The target was a Vibrio protein listed only as "Whole genome shotgun sequence"; the chain used here may be one domain of it.

Target sequence: MKSNKNWRPLSVSVWHYLIEHRDNKSLFFHDVAREVGISLRHLNYPLAYVLEFCERQSLPPLTGIVLIKQETVRLQRECPSAHFRLKHQGQFYYPCDASFEALYQQKLAEVRRFDWQAIHYAPSPLTVFELKSQWLEAKKQRAPGTPHAHHLSQLARR

Starting binder, a 63-residue minibinder: SWDDYDLDDDEDYERMRDAMRDYFEEEMEEELGGEPTEEELMQMAYYLEDFIEEYVDRQIEDQ

Structure prediction before any mutation:
């Protein structure tokens, strides 16, 4: 049986929280989840609605202010989620892309100076899974990275 | 297995993410035969997040 939970009302709460805190030096994923009252495993669903709205309305990518601490054996850094994407001149850029950082800093500055008070947030009527299907189609058109990255992309567990 | 984690508990969810990350790092190092570069680690993080999201989606669909 598939879940039909409607994440759109929570995306409104996330929208307002991000607008209110857009000038914070660091706004962490865990803090957003706690303050809005959403579990960590679910927060990406409302965030997807907010980012989709910004992309659809040609607004600065508000969700880019949300950071995680990316930890690996060899990396410790504060960065947007690996799935955060920037739309720029009809192309999508992800944190793993070499050109991402310069674009991200430009977009982050745009988010912070933009006059959000005139904007009426209206999340997509699609279910979260319909939104993710659109994102998957966009990813399939992306050129493969290194051979290693291609192998990892096919790694799956049931 | 991943099924032993309680995803309604944020601490358990974080432990699951850590375990999945360790798995992906081990698989990557075996394939490379050596130390990954920063660029390779960022690519791994991208695909790890895909894997985590797909797993969470499946758990929600099964409820």
């Amino acid at each position: 049986m598939k879940s039909n939970k409607n994440w759109r009302p929570l995306s409104v709460s996330v929208w307002h929280y991000l607008i209110e805190h857009r000038d914070n030096k660091s706004l962490f994923f865990h803090d957003v989840a706690r303050e809005v009252g959403i579990s960590l495993r679910h927060l990406n669903y409302p965030l997807a609605y907010v980012l989709e709205f910004c992309e659809r309305q040609s607004l600065p990518p508000l969700t880019g202010i949300v950071l995680i601490k990316q930890e690996t054996v060899r990396l410790q850094r504060e960065c947007p989620s690996a799935h955060f994407r920037l739309k720029h001149q009809g192309q999508f850029y992800y944190p793993c892309d070499a050109s991402f950082e310069a674009l991200y800093q430009q977009k982050l500055a745009e988010v912070r100076r933009f006059d959000w008070q005139a904007i009426h947030y209206a999340p997509s009527p699609l279910t979260v899974f319909e939104l993710k299907s659109q994102w998957l189609e966009a990813k399939k058109q992306r050129a493969p990275g290194t051979p290693h990255a291609h192998h990892l992309s096919q790694l799956a567990r049931r | 297995s991943w099924d032993d984690y309680d995803l309604d508990d944020d601490e358990d969810y974080e432990r699951m993410r850590d375990a999945m990350r360790d798995y992906f790092e081990e698989e990557m190092e075996e394939e490379l035969g050596g130390e990954p570069t920063e660029e390779e680690l960022m690519q791994m993080a991208y695909y790890l997040e895909d894997f985590i999201e797909e797993y969470v989606d499946r758990q929600i669909e099964d409820q």

The structures below, and every gain, loss or lack of change described, are computational estimates, not measurements.

The first round joined two mutations, Phe24Met + Glu53Leu. On the binder's first helix, Phe24 lay against the target's Leu152 and Leu155; on the second, Glu53 formed a salt bridge with the target's Lys132. Against the starting design, the pair was predicted to be worse, so it was dropped. Met24 kept only Leu152, while Leu53 moved onto Ala82 and His83. Leucine cannot make a polar side-chain bond, which may explain part of the loss, but the two mutations were not separated.

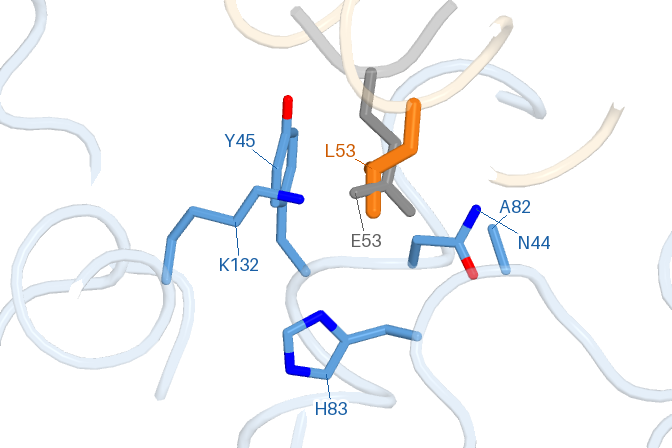
Close-up of Glu53Leu, with the old side chain in gray, the new one in orange and target residues Asn44, Tyr45, Ala82, His83 and Lys132 in blue. The close-ups each come from a single predicted structure, whose polar contacts are dashed; a bond that most other predictions lack is treated as absent in the text.

The next round tried Asp10Asn + Glu14Leu, both on helix 1. The Asp10 side chain hydrogen-bonded to the backbone of target Leu40, and Glu14 hydrogen-bonded to target His30 while touching Leu40. The predicted outcome was a loss of binding to the target, and the starting design remained the best. Asn10 kept its predecessor's contacts, but Leu14 touched only Leu40. The missing polar bond to His30 was probably part of the cost, though the loss of charge at position 10 could also have mattered.

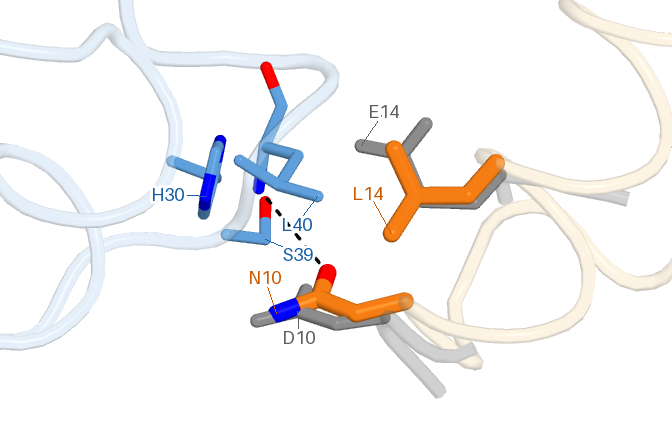
Close-up of Asp10Asn and Glu14Leu beside target residues His30, Ser39 and Leu40.

Leu41Phe was then tested alone. Leu41, on helix 2, sat against the target's Arg74 and Leu75. The prediction showed no departure from the best design so far, and the mutation was not carried forward. Phe41 rested on Thr72 and Leu75. Nearby, the binder's Glu29 lost its salt bridge with Arg74, while Glu35 came up against that same arginine. One nonpolar side chain had replaced another, which may be why so little changed.

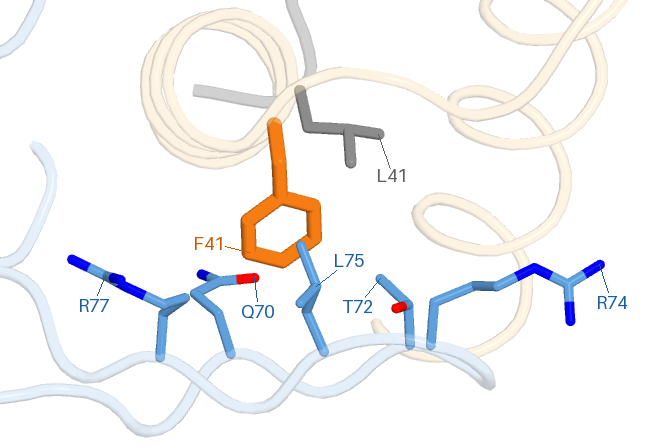
Close-up of Leu41Phe, with target residues Gln70, Thr72, Arg74, Leu75 and Arg77.

Position 10 came up again with Asp10Phe. The residue being replaced was still the aspartate bonded to the backbone of Leu40. In our computational screen, Asp10Phe was predicted to weaken binding by a large margin, and it was set aside. The model could not place the complex with confidence, so no new contacts can be read from it. A bulky aromatic side chain probably cannot stand in for a small, charged one here.

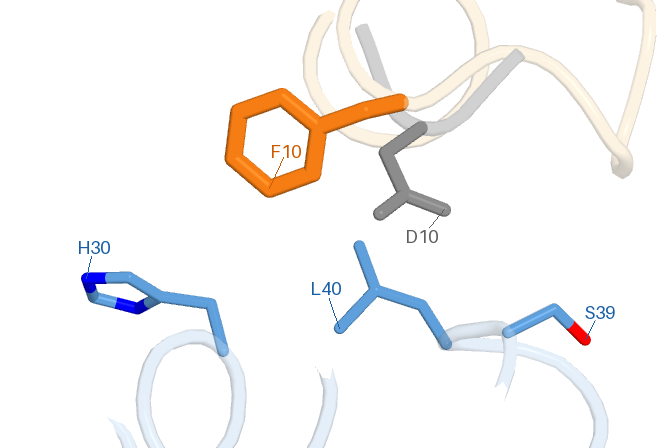
Close-up of Asp10Phe near target residues His30, Ser39 and Leu40.

Ile60Glu changed a residue toward the end of helix 2, where Ile60 had touched only the target's Tyr45. The mutation yielded a binder predicted to grip the target more firmly than the starting design, and it became the best design so far. Glu60 formed a salt bridge with Arg41 and a hydrogen bond with His42, and also lay against Tyr45 and Phe129. A negative charge beside a target arginine is the likely reason.

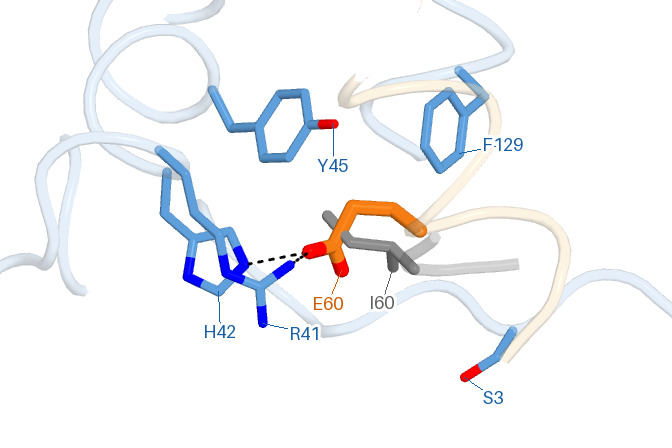
Close-up of Ile60Glu, with target residues Ser3, Arg41, His42, Tyr45 and Phe129.

On that new background, Arg21Trp was tried on helix 1. Arg21 was resting on the target's Thr72. The prediction came out equivalent to the best design so far, which was kept. Trp21 still covered Thr72, and the binder's Glu25 now made a salt bridge with Arg74. The site seems to accept a large side chain with or without charge.

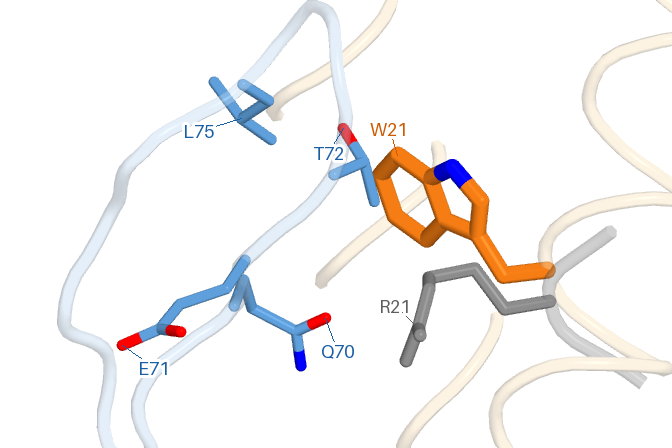
Close-up of Arg21Trp, with target residues Gln70, Glu71, Thr72 and Leu75.

Asp57Leu removed an acid from helix 2. Asp57 hydrogen-bonded to the target's Tyr45, made a salt bridge with Lys132 and touched Phe129. The predicted outcome was a loss of binding to the target, and the mutation was not kept. Leu57 still reached Tyr45, Phe129 and Lys132, but only by packing. Losing both polar links is the likely cause.

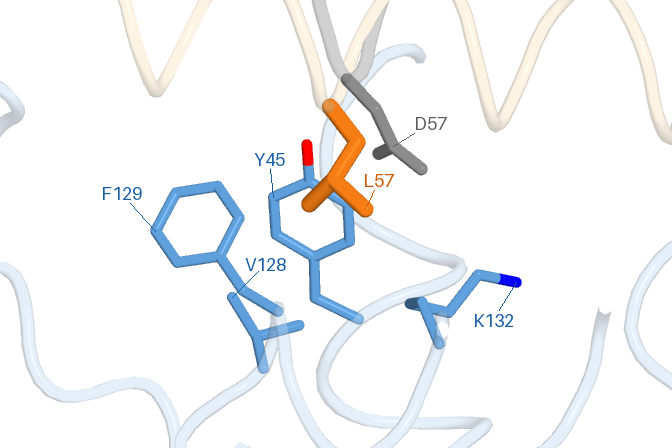
Close-up of Asp57Leu, with target residues Tyr45, Val128, Phe129 and Lys132.

The following round paired Leu41Phe + Asp57Glu. Leu41 now touched only Leu75, and Asp57 held the same links to Tyr45 and Lys132. The prediction was a large decline from the best design so far, which stayed in place. Phe41 lay on Thr72 and Leu75. Glu57 switched its salt bridge to the target's Lys2 and merely packed against Lys132. Since Leu41Phe alone had made little difference on the earlier background, the longer acid at 57 is the likelier culprit, though this round did not isolate it.

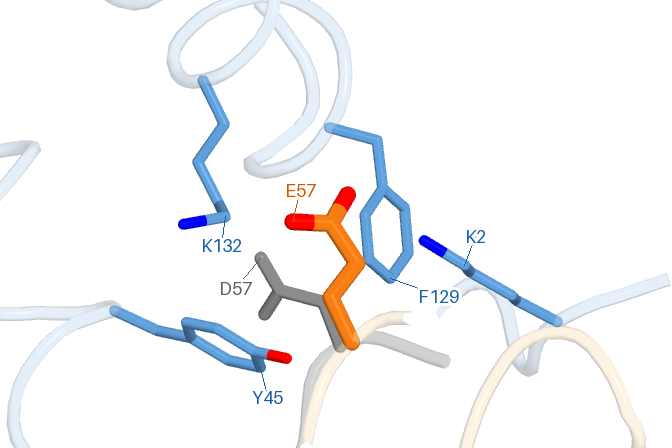
Close-up of Asp57Glu, with target residues Lys2, Tyr45, Phe129 and Lys132.

Met42Val + Glu53Gln changed two more helix 2 positions. Met42 touched the target's Leu75 and Arg77; Glu53 hydrogen-bonded to His83 and made a salt bridge with Lys132. In our computational screen, the pair was predicted to strengthen binding, and both mutations were carried forward. Val42 kept only Arg77. Gln53 gave up the salt bridge but hydrogen-bonded to Asn44 while still lying against His83. An uncharged polar side chain may suit Asn44 better, but the gain belongs to the pair.

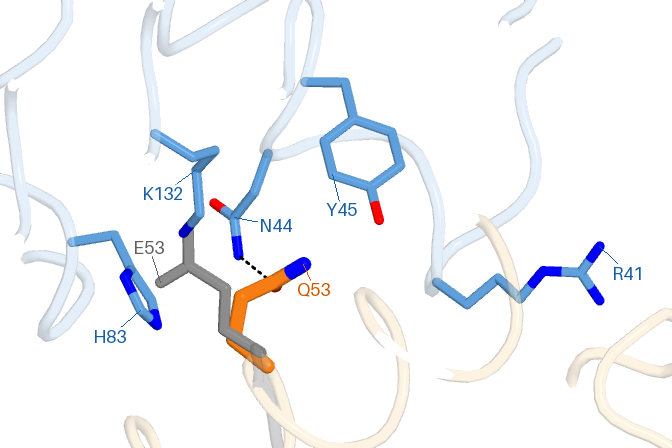
Close-up of Glu53Gln, with target residues Arg41, Asn44, Tyr45, His83 and Lys132.

The next round combined Glu14Asp on helix 1 with Glu61Met near the end of helix 2. At this stage Glu14 touched only the target's Leu40, and Glu61 lay against Phe129. Together they yielded a binder predicted to grip the target more firmly, and this became the best design so far. Asp14 hydrogen-bonded to His30, while Met61 stayed on Phe129. Exchanging a charged side chain for a nonpolar one beside an aromatic ring may have helped, but neither mutation was tested alone.

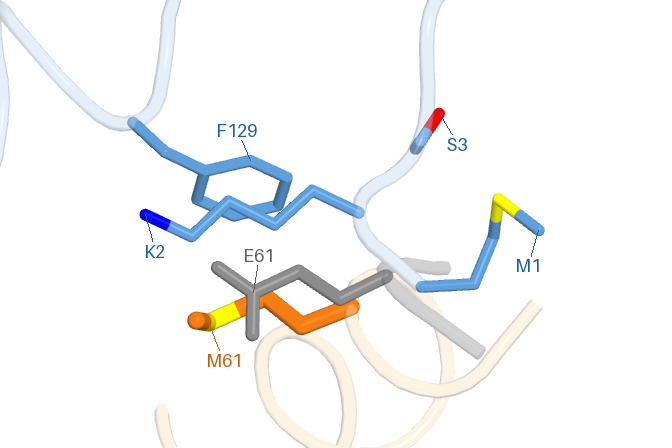
Close-up of Glu61Met, with target residues Met1, Lys2, Ser3 and Phe129.

Phe51Pro + Gln53Phe altered the middle of helix 2. Phe51 packed against the target's Ala156, and Gln53 was hydrogen-bonded to Asn44 and touched Ala82 and His83. Against the best design so far, the pair was predicted to be far worse, and it was rejected. Pro51 had no lasting contact, Phe53 kept Asn44 and His83 without the hydrogen bond, and the whole binder shifted on the target. Proline tends to disrupt helices, a plausible cause, but Gln53Phe may have contributed.

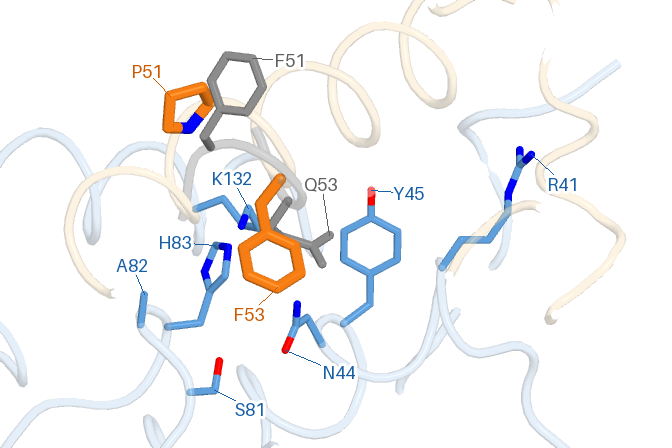
Close-up of Phe51Pro and Gln53Phe, with target residues Arg41, Asn44, Tyr45, Ser81, Ala82, His83 and Lys132.

Two helix 1 mutations followed, Arg21Lys + Met28Leu. The Arg21 side chain hydrogen-bonded to the backbone of the target's Glu71 and lay on Thr72; Met28 packed against His148. The predicted outcome was no real change in binding to the target, and neither mutation was adopted. Lys21 reproduced the arginine's contacts, while Leu28 made only slight contact with His148 and Leu152. Both swaps preserved the general character of the side chain, which fits the result.

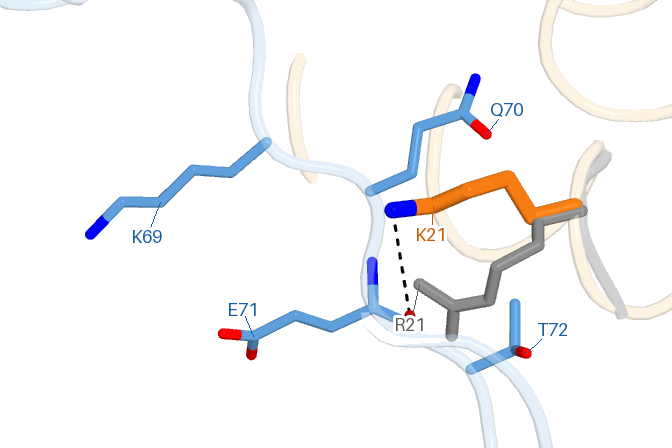
Close-up of Arg21Lys, with target residues Lys69, Gln70, Glu71 and Thr72.

Trp2Tyr + Ala45Met came next. Trp2, in the loop before helix 1, had no lasting target contact, and Ala45 on helix 2 only grazed Gln70 and Arg77. The prediction showed no departure from the best design so far, which was retained. Tyr2 brushed Leu155, and Met45 packed on Glu71 and Cys79. Elsewhere, the binder's Glu29 lost its salt bridge with Arg74, which may have offset the added packing.

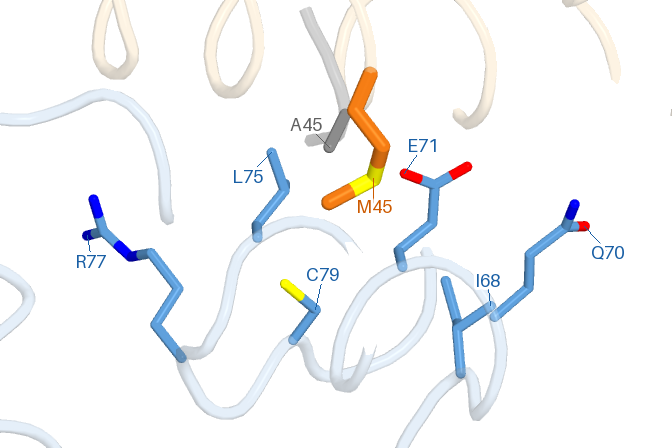
Close-up of Ala45Met, with target residues Ile68, Gln70, Glu71, Leu75, Arg77 and Cys79.

Asp8Tyr + Gln53Glu joined a loop mutation to a return to glutamate at 53. Asp8 made a salt bridge with the target's Arg41, and Gln53 still bonded to Asn44. In our computational screen, the pair was predicted to weaken binding, so it went no further. Tyr8 lay against Arg41 without a salt bridge. Glu53 regained Lys132 and bonded to His83 but lost Asn44. Losing the charge pairing at Arg41 is one likely cost; how much came from each mutation is unknown.

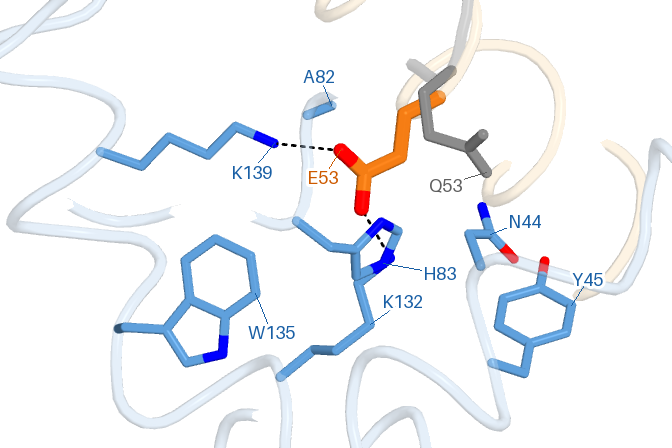
Close-up of Gln53Glu, with target residues Asn44, Tyr45, Ala82, His83, Lys132, Trp135 and Lys139.

Glu31Asp shortened an acid on helix 1 that lay against the target's His151. It yielded a binder predicted to grip the target just as firmly as the best design so far, which was left unchanged. Asp31 added a hydrogen bond to His151, yet the contacts do not show why this brought no gain.

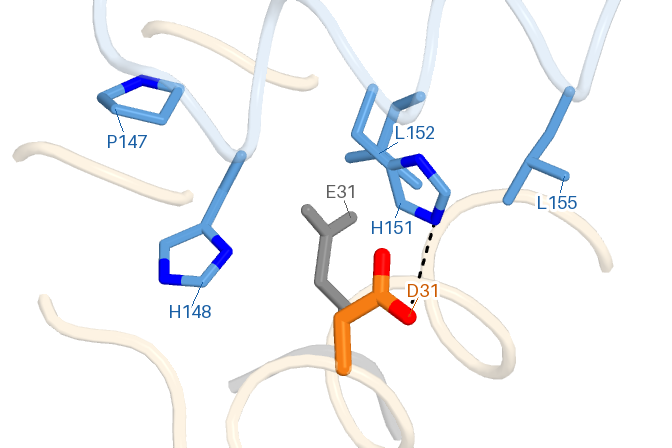
Close-up of Glu31Asp, with target residues Pro147, His148, His151, Leu152 and Leu155.

Phe51Ile revisited the helix 2 residue resting on the target's Ala156. Against the best design so far it was predicted to be equivalent, and phenylalanine was kept. Ile51 touched Leu152, Ser153 and Ala156. A nonpolar side chain appears to be enough here, with no need for an aromatic ring.

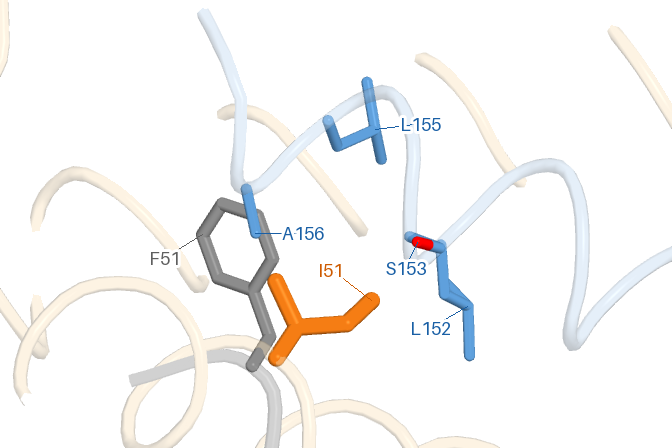
Close-up of Phe51Ile, with target residues Leu152, Ser153, Leu155 and Ala156.

Glu25Gln + Tyr47Asn touched both helices. Glu25 lay on the target's Thr72, and Tyr47 on Ala149. The predicted outcome was no real change in binding to the target, and the pair was not carried forward. Gln25 kept Thr72, while Asn47 only skimmed Leu152. Tyr47's packing may therefore contribute little, unless one mutation masked the other.

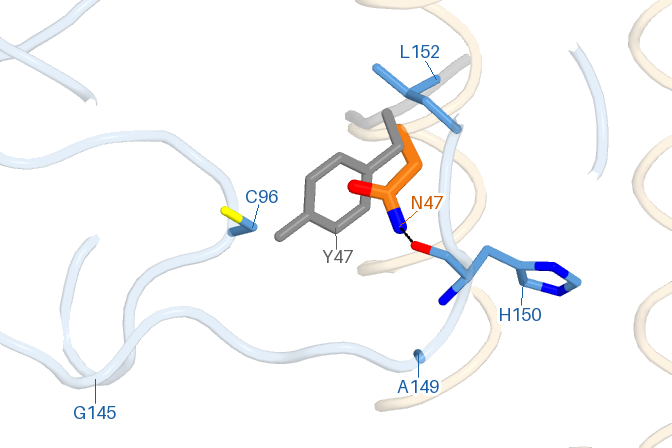
Close-up of Tyr47Asn, with target residues Cys96, Gly145, Ala149, His150 and Leu152.

Asp14Glu + Leu32Gly followed on helix 1. Asp14 was hydrogen-bonded to the target's His30, and Leu32 just grazed His148. The prediction showed no departure from the best design so far, which stood. Glu14 kept the bond to His30 and added contact with Leu40; Gly32 touched nothing steadily. Either acid can apparently serve at 14.

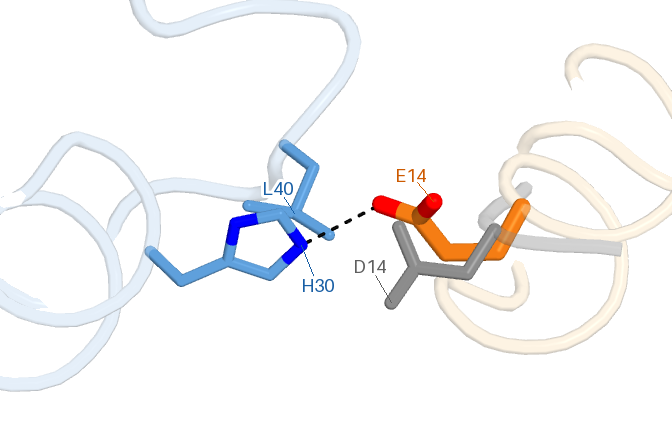
Close-up of Asp14Glu, with target residues His30 and Leu40.

Trp2Tyr was finally tested by itself. Trp2 had no lasting target contact. In our computational screen, the mutation was predicted to leave binding unchanged, and it was not adopted. Tyr2 had no lasting contact either, which fits a position outside the working interface.

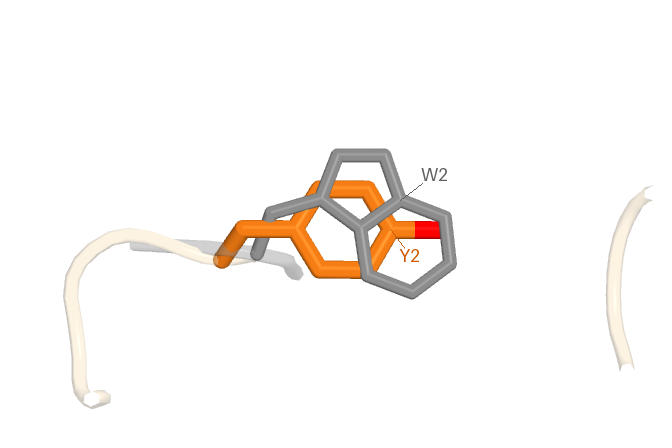
Close-up of Trp2Tyr, where no target residue is close enough to be drawn.

The best design overall was therefore the one carrying Ile60Glu, Met42Val, Glu53Gln, Glu14Asp and Glu61Met, predicted to bind far better than the starting design.

Final binder: SWDDYDLDDDEDYDRMRDAMRDYFEEEMEEELGGEPTEEELVQMAYYLEDFIQEYVDRQEMDQ

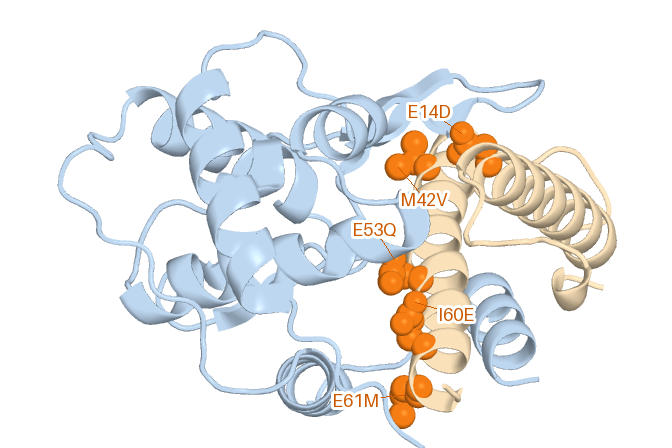
The whole final complex, with the target in pale blue, the binder in pale orange and the side chains that differ from the start as orange spheres.

The predictions favor a binder that meets this target's basic and polar patch with well-placed acids. Glu60 facing Arg41 and His42 is the clearest gain, since it was tested alone. Asp57 should stay as it is: leucine lost its links to Tyr45 and Lys132, and the longer glutamate, tested with Leu41Phe, fared far worse. Asp10 should remain small and acidic beside Leu40; phenylalanine was strongly disfavored, and asparagine did poorly in company with Glu14Leu. An acid at 14 can reach His30, and one at 8 can pair with Arg41, although their separate contributions are unproven.

At 53, a polar side chain that can bond to Asn44 looks best, with glutamine favored over glutamate, leucine and phenylalanine, always in paired tests. Methionine at 61 is a reasonable nonpolar partner for Phe129, and position 51 needs a nonpolar residue for Ala156, but probably not proline. Positions 2, 21, 31 and 41 tolerated their single swaps, so they offer freedom more than an obvious route to stronger predicted binding. What to avoid is breaking the polar links around Tyr45 and Lys132, or putting bulk where Asp10 meets Leu40.